# Designing a nanobody against a Blastopirellula protein

The target, a carboxypeptidase regulatory-like domain-containing protein from Blastopirellula (possibly one domain of it): MPKTNFTNRKPLCSAARSSLWVCGLLAFAGCGGSTYDVAPVKGQVTLDGEPIPQTSVMFLPDSGRPAVAITDEQGNYELAYTRDSRGAPPGIYRVEISTAALLSFPKPSDEKFPARYNTETELVYEVKDEINLIDFHLQKK

The starting nanobody: DVQLQASGGGSVQAGGSLRLSCVASQNIFSDAASGWYRQVPGSQRERVALIYFFFIRYAGSVEGRFTISRDNAKNSIYLQMNNLKPEDSAVYYCRATYDGDYWGQGTQVTVSS

A model of the two together, with the target as the first chain:
Amino acid sequence: MPKTNFTNRKPLCSAARSSLWVCGLLAFAGCGGSTYDVAPVKGQVTLDGEPIPQTSVMFLPDSGRPAVAITDEQGNYELAYTRDSRGAPPGIYRVEISTAALLSFPKPSDEKFPARYNTETELVYEVKDEINLIDFHLQKK
Amino acid sequence: DVQLQASGGGSVQAGGSLRLSCVASQNIFSDAASGWYRQVPGSQRERVALIYFFFIRYAGSVEGRFTISRDNAKNSIYLQMNNLKPEDSAVYYCRATYDGDYWGQGTQVTVSS
């Protein structure tokens, strides 16, 4: 465990940049925002090479809170963990990819993705303690 | 410490309807990944429905027949089960994952042919 140096966070702390020798400098934790240790996860979903908007991406851990996203018009996504926290904790995830549904009574007749990507998902990915760029280049068949 | 209380189970004939309710002791459902699971003796619990933010997922076997909903003012989630089949007979559990992983006690659903 490196000591005391892990806290060189900047925001309020532009002064930390200029005061290198200040002994007794108290560690300043982040100024708010996330209460979770998450790593960013971003990428694109394609199906047979075509970026697919309005696609739900769900990272499911063995236990704990899932991380979720909906792809934009270019098929790009960024996971959300809470309302205020983006990403997912490092770990191993099963991933479910399906046509997005909001609050739904509709039948699944509009599902674009095979079951092996959602209800019977075979997708397993690791989220590392870094920025994760994870693309899903999926095939209908 | 969050407690979940599930209710609304019972016996119905095939084609009937039931509505399950799950009440939390604290206001967690606005932020929790929440849902309903079911278990037949001798089998693992199966996820039936999930609600998290605006995101909803259903098991394929219940899609179009079951509807999950959330009422944050009442600290509750619900499962409306329509067109019930004998295969839906199980003990149903609600679950919420927030700062921990919480389960309600089960409520029995029995669908007779």

The target site combines strand residues, including S56, M58, V68 and E96, with loops carrying R65, P66, A80 to R83 and A101 to L103. The binder meets it mainly through CDR2, with help from CDR1, CDR3 and framework residue R47. Numbering runs sequentially along each chain, not by an antibody scheme.

Every structure and binding outcome here is computed, and nothing has been measured. Each step edits the working design, the best binder so far.

## 1. A33G/F55Y

In the binder, CDR1's A33 rests against target P66, and CDR2's F55 against target S56 and V68. Is binding better after A33G/F55Y?

Prediction: No, it is much worse. The binder has no reliable placement, and both edits are dropped. Losing alanine's methyl or adding tyrosine's hydroxyl could each disturb a close fit, but the pairing hides which matters.

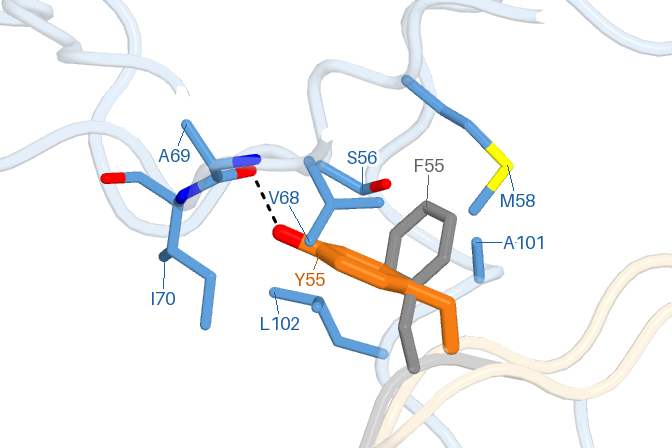
F55Y near target S56, V68 and I70, with the old side chain gray, the new one orange and target residues blue. These views use one predicted model apiece and draw its polar contacts as dashes; the text follows the consensus of the predictions, so the two can differ.

## 2. F55W

F55W enlarges the ring lying against target S56 and V68. If only improvements are worth keeping, does it qualify?

Prediction: It doesn't; binding falls sharply. No dependable complex emerges, so F55 stays. There may be little room here for anything larger than phenylalanine.

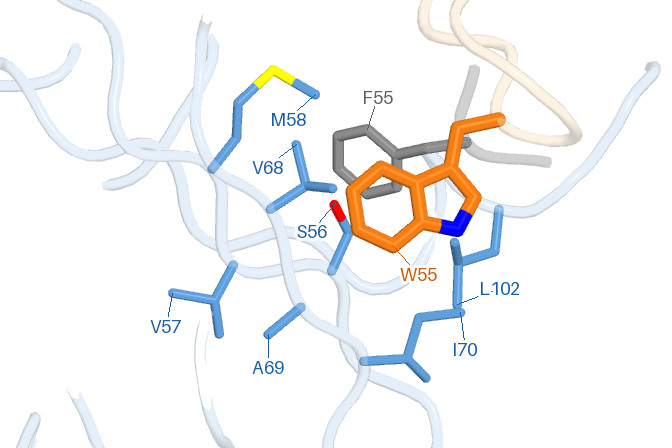
F55W beside target S56, M58, V68 and I70.

## 3. Y58H

Binder Y58, in CDR2, has no lasting contact with the target. Is Y58H likely to strengthen binding?

Prediction: No, it is probably neutral. H58 only grazes target P106 and T119. Binder I56 picks up target A101 and P106, while binder F55 loses target S56. Position 58 seems too peripheral to matter much, and Y58 stays.

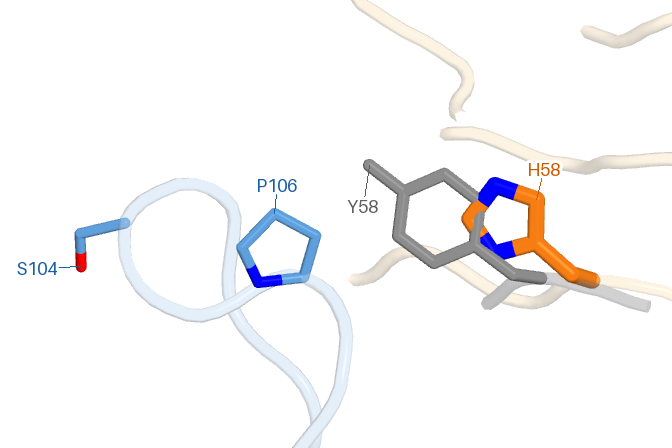
Y58H near target S104 and P106.

## 4. A33I

A33I puts a branched side chain where alanine touches target P66. Would it tighten or loosen the grip?

Prediction: Loosen it greatly. The model finds no convincing arrangement, and the edit is discarded. Isoleucine probably overfills a gap that suits a methyl group.

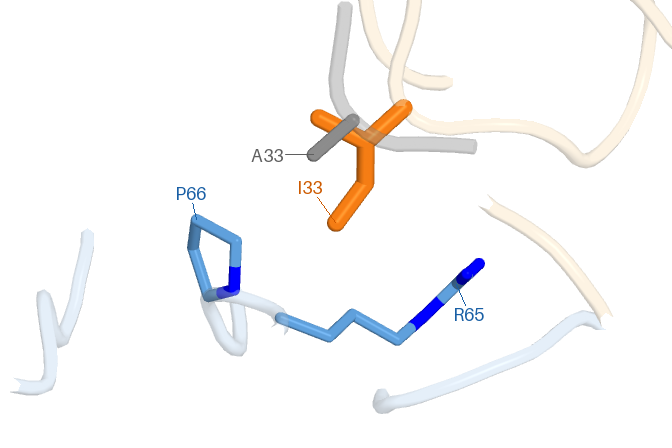
A33I next to target R65 and P66.

## 5. A33M/F53Y

A33M offers target P66 a long, flexible neighbor. F53Y adds a hydroxyl to the CDR2 ring touching target V68, T82 and R83. Does the pair bind better?

Prediction: No, far worse. The binder's position becomes uncertain, and neither edit is kept. Crowding at position 33 would fit step 4, but the tyrosine's share is unknown.

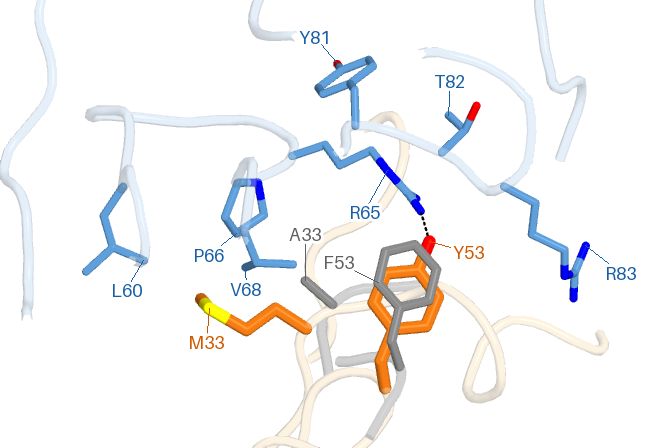
A33M/F53Y among target P66, V68, T82 and R83.

## 6. Y52W/F53W

Binder Y52, in CDR2, lies against target R65, P66 and V68, and hydrogen-bonds to R65 and the backbone of P66 and Y81. Binder F53 touches target V68, T82 and R83. Does Y52W/F53W earn a place?

Prediction: It doesn't; binding goes down. W52 touches target R65, A67, V68 and Y81 but makes none of tyrosine's hydrogen bonds. W53 meets target A80, T82 and R83, and binder F55 loses target S56. The missing bonds are a plausible cost, though this pair cannot establish that. Both edits are dropped.

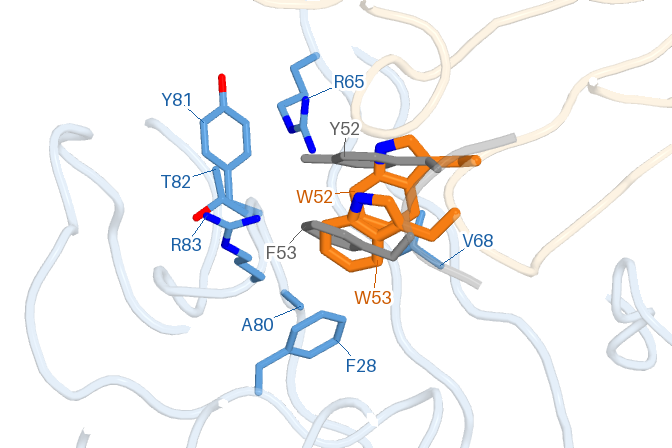
Y52W/F53W with target R65, V68 and A80 to R83.

## 7. A33Y/Y52W

A33Y/Y52W enlarges two binder residues that touch target P66, one of them also hydrogen-bonded to its backbone. Is stronger binding likely?

Prediction: No, it probably weakens greatly. No trustworthy complex forms, and both edits go. Crowding and lost hydrogen bonds may each contribute.

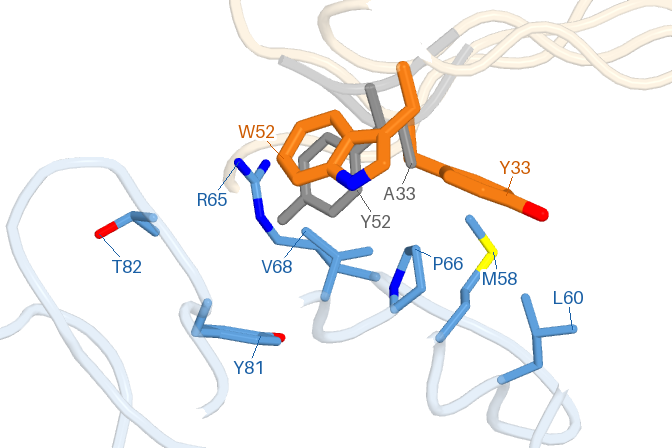
A33Y/Y52W around target R65, P66, V68 and Y81.

## 8. D31E/F53I

Binder D31, in CDR1, makes a salt bridge with target R83 and a backbone hydrogen bond to target R65. Binder F53 lies against target V68, T82 and R83. Would D31E/F53I tighten or loosen the hold?

Prediction: Loosen it. E31 only brushes the two arginines, I53 makes no stable contact, and binder I56 loses target L103. Glutamate may place its charge poorly, and isoleucine lacks a ring's broad face. Either could be responsible, and neither is kept.

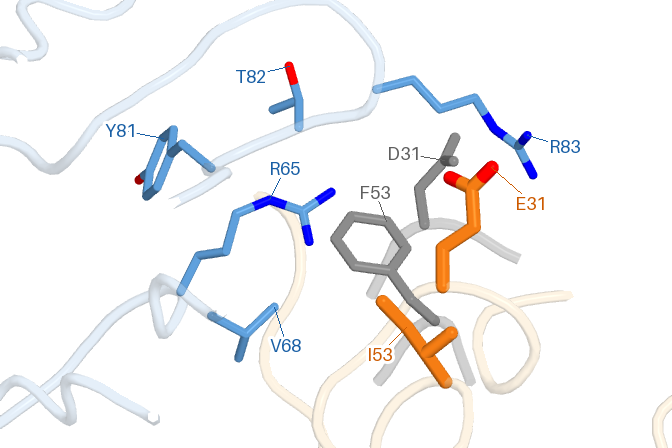
D31E/F53I near target R65, V68, T82 and R83.

## 9. Y52D

Y52D puts a short acid in place of the ring that contacts target R65, P66, V68 and Y81. Is binding better, or not?

Prediction: Not; it is much worse. The binder finds no settled position, so Y52 stays. An acid might seem suited to R65, but aspartate probably cannot replace tyrosine's reach and nonpolar surface.

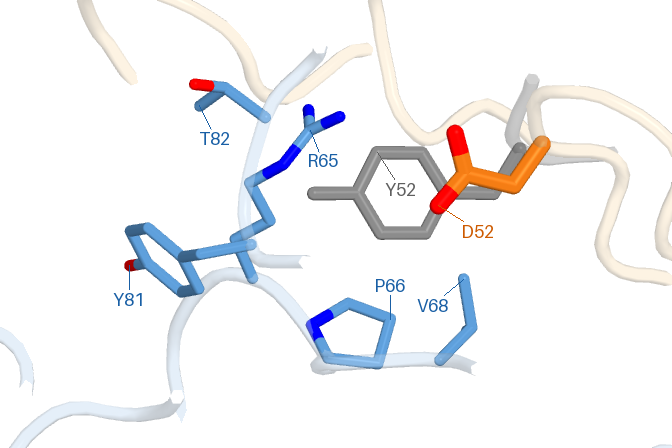
Y52D facing target R65, P66, V68 and Y81.

## 10. R57L

Binder R57, in CDR2, lies along target M58 and forms a salt bridge with target E96. Does R57L qualify as an improvement?

Prediction: It doesn't; binding declines. L57 touches target M58 and A101, but the salt bridge is gone. Binder Y52 also loses its bond to target P66, and binder I56 its contact with target L103. Nonpolar contact apparently cannot replace the charge pair, so R57 stays.

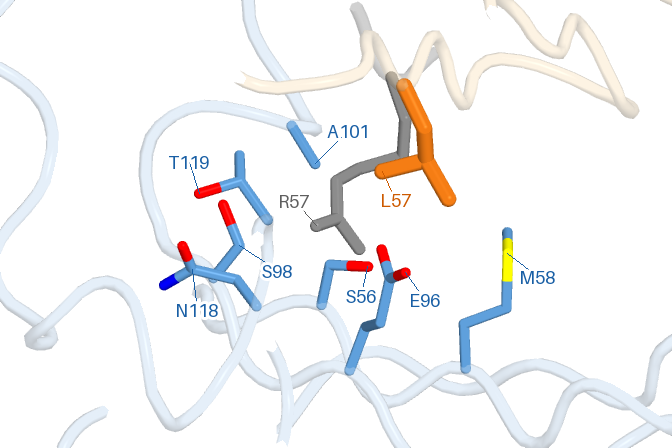
R57L beside target M58, E96 and A101.

## 11. F53W

F53W, on its own, widens the ring against target V68, T82 and R83. Is it likely to strengthen binding?

Prediction: Yes, likely. W53 keeps those contacts and adds target A80 and Y81, although binder D31 loses its backbone bond to target R65. The larger ring seems to cover this loop more fully, which also points to Y52W as the liability in step 6. F53W joins the working design.

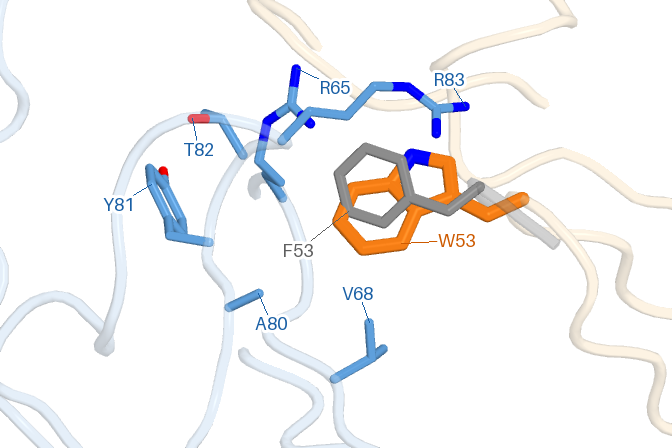
F53W against target V68 and A80 to R83.

## 12. Y98D

Binder Y98, in CDR3, only skims target R65. Would Y98D tighten or loosen the grip?

Prediction: Tighten it. D98 itself just grazes target G64 and R65, but binder D99 now forms a salt bridge with R65 and touches target Y36. The benefit looks indirect: removing the ring may let CDR3 settle differently. Y98D is carried forward.

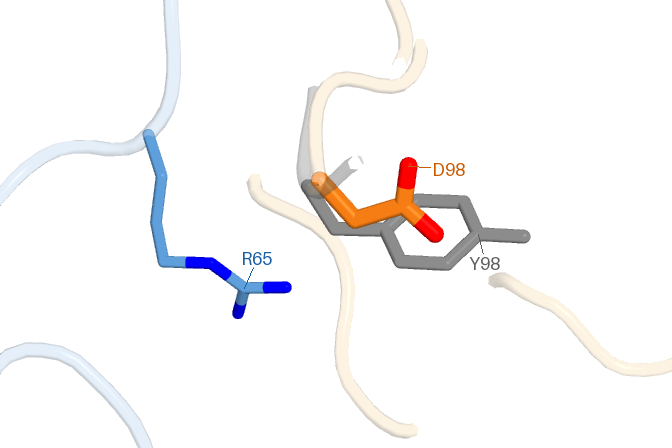
Y98D near target R65.

## 13. F54E/R57K

Binder F54, in CDR2, currently touches target I70 and L102. Binder R57 hydrogen-bonds to target S56, lies along M58 and pairs with E96. Is binding better after F54E/R57K?

Prediction: Better, yes. E54 rests against target L103, and their backbones hydrogen-bond. K57 keeps target M58 and the E96 salt bridge, and now hydrogen-bonds to target S98. Binder I56 gains a backbone bond with target A101 and contact with L102, and binder I51 meets target L103. Binder D31 loses its salt bridge to target R83, and binder F55 its contact with target M58.

Closer backbone pairing may explain the gain, though neither edit can take sole credit. Both are kept.

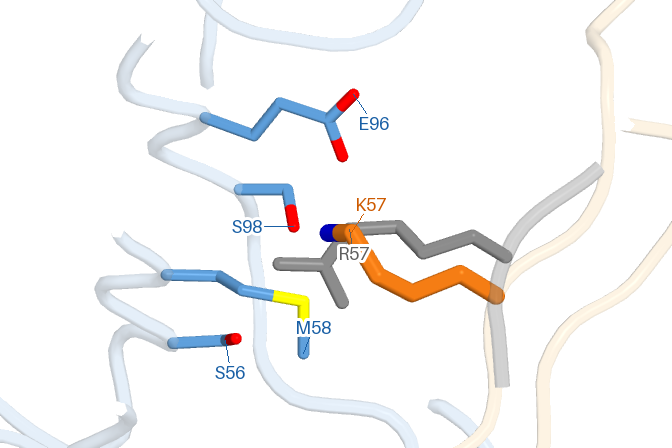
R57K with target S56, M58, E96 and S98.

## 14. I56T

Binder I56 touches target L102 and L103 and shares a backbone hydrogen bond with target A101. Does the smaller, polar side chain of I56T make the cut?

Prediction: It doesn't; binding is about flat. T56 keeps the backbone bond and target L103, adds a hydrogen bond to A101's backbone, and loses L102. The polar gain may offset the nonpolar loss. I56 stays.

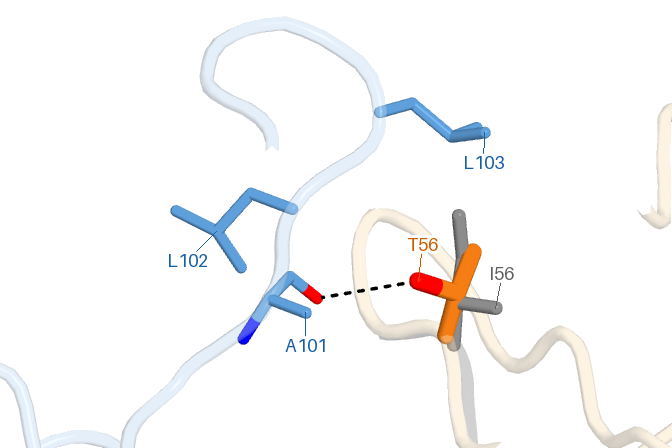
I56T along target A101, L102 and L103.

## 15. Y52K/R95N

Binder Y52 lies against target P66 and V68 and hydrogen-bonds to the backbone of P66 and Y81. Binder R95, in CDR3, has no persistent target contact. Is Y52K/R95N likely to strengthen binding?

Prediction: No, it probably weakens it greatly. K52 keeps the backbone bonds but brings a positive charge close to target R65, while N95 stays out of contact. The binder shifts, gaining some contacts while its R47, L50 and I51 lose target E96, M58 and L103, respectively. Repulsion and the missing ring are plausible causes, though R95N may contribute. Both edits are dropped.

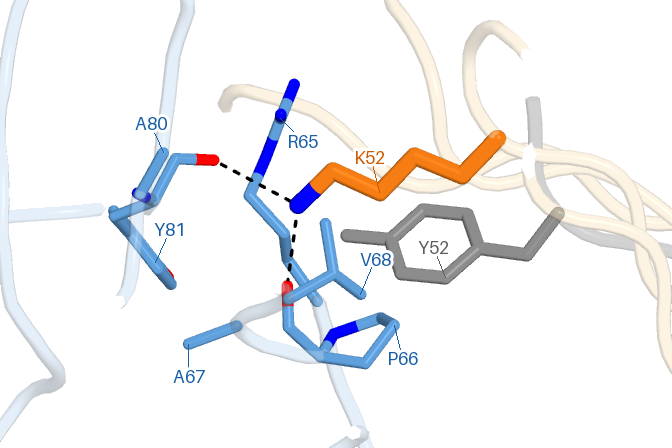
Y52K near target R65, P66, V68 and Y81.

## 16. K57G

K57G removes the side chain that contacts target M58, E96 and S98. Does the hold tighten or loosen?

Prediction: It loosens. G57 makes no lasting contact. Binder F55 regains target M58, but binder I51 and E54 lose their links to target L103, and binder I56 loses target L102. As in step 10, a long, positive side chain seems to anchor CDR2. K57 stays.

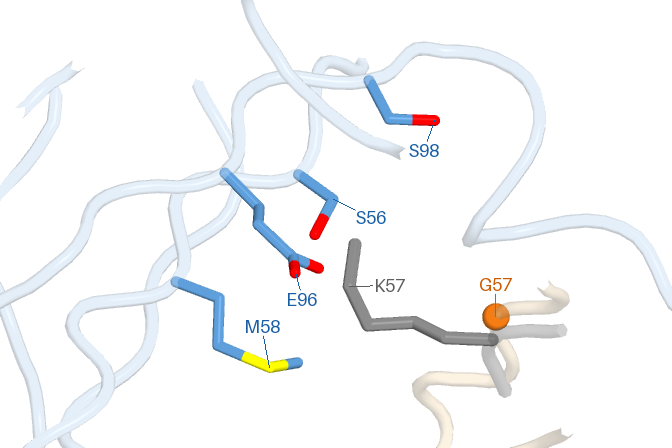
K57G opposite target M58, E96 and S98.

## 17. T97S/D98L

In the binder's CDR3, T97 rests against target G64, and D98 lightly touches target R65. Is binding better after T97S/D98L?

Prediction: Better, yes. S97 keeps target G64, and L98 forms a backbone-to-backbone hydrogen bond with target R65. Binder D101 now hydrogen-bonds to target S63, and binder I56 reaches target P106, while binder D99 loses its bonds to target Y36 and R65. Loop placement may matter more than charge at position 98, though the edits' effects cannot be separated. Both are kept.

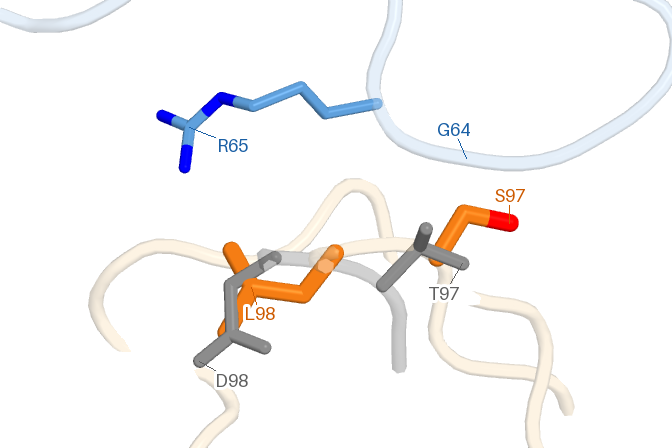
T97S/D98L beside target G64 and R65.

## The resulting design

The best design carries F53W/F54E/R57K/T97S/Y98L. It is predicted to bind far better than the start, with a confidently modelled interface.

Its sequence: DVQLQASGGGSVQAGGSLRLSCVASQNIFSDAASGWYRQVPGSQRERVALIYWEFIKYAGSVEGRFTISRDNAKNSIYLQMNNLKPEDSAVYYCRASLDGDYWGQGTQVTVSS

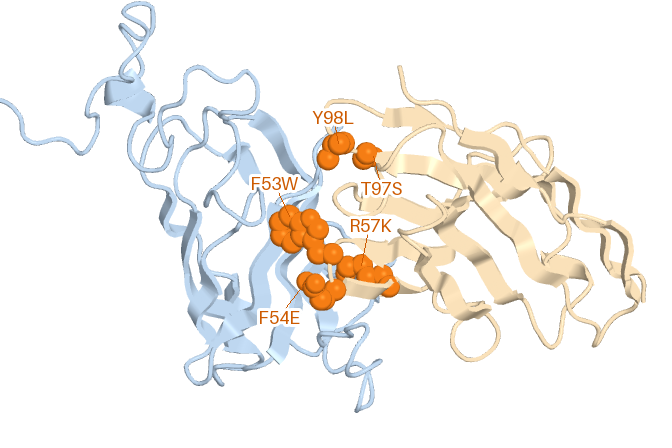
The whole final complex, with the target pale blue, the binder pale orange and side chains that differ from the start as orange spheres.

## What this target wants

The predictions favor an interface carried by CDR2. At binder position 52 they favor tyrosine, which combines a ring against target P66 and V68 with hydrogen bonding. Position 53 suits tryptophan, spread across target V68 and A80 to R83, and position 55 suits phenylalanine. Position 57 wants a long, positive side chain that passes target M58 to reach E96, which binder R47 also pairs with. In CDR1, alanine at 33 fits against target P66.

Backbone hydrogen bonds also accompany the predicted gains, linking binder E54 and I56 to target L103 and A101, and binder L98 to target R65. Their side-chain requirements are less certain, since E54 and L98 each arrive with another edit and threonine serves about equally at 56.

The predictions argue against bulk at binder position 33, tryptophan at 55, replacing Y52, and stripping the positive charge from 57. Evidence from paired edits also cautions against losing the ring at 53 or placing a positive charge beside target R65.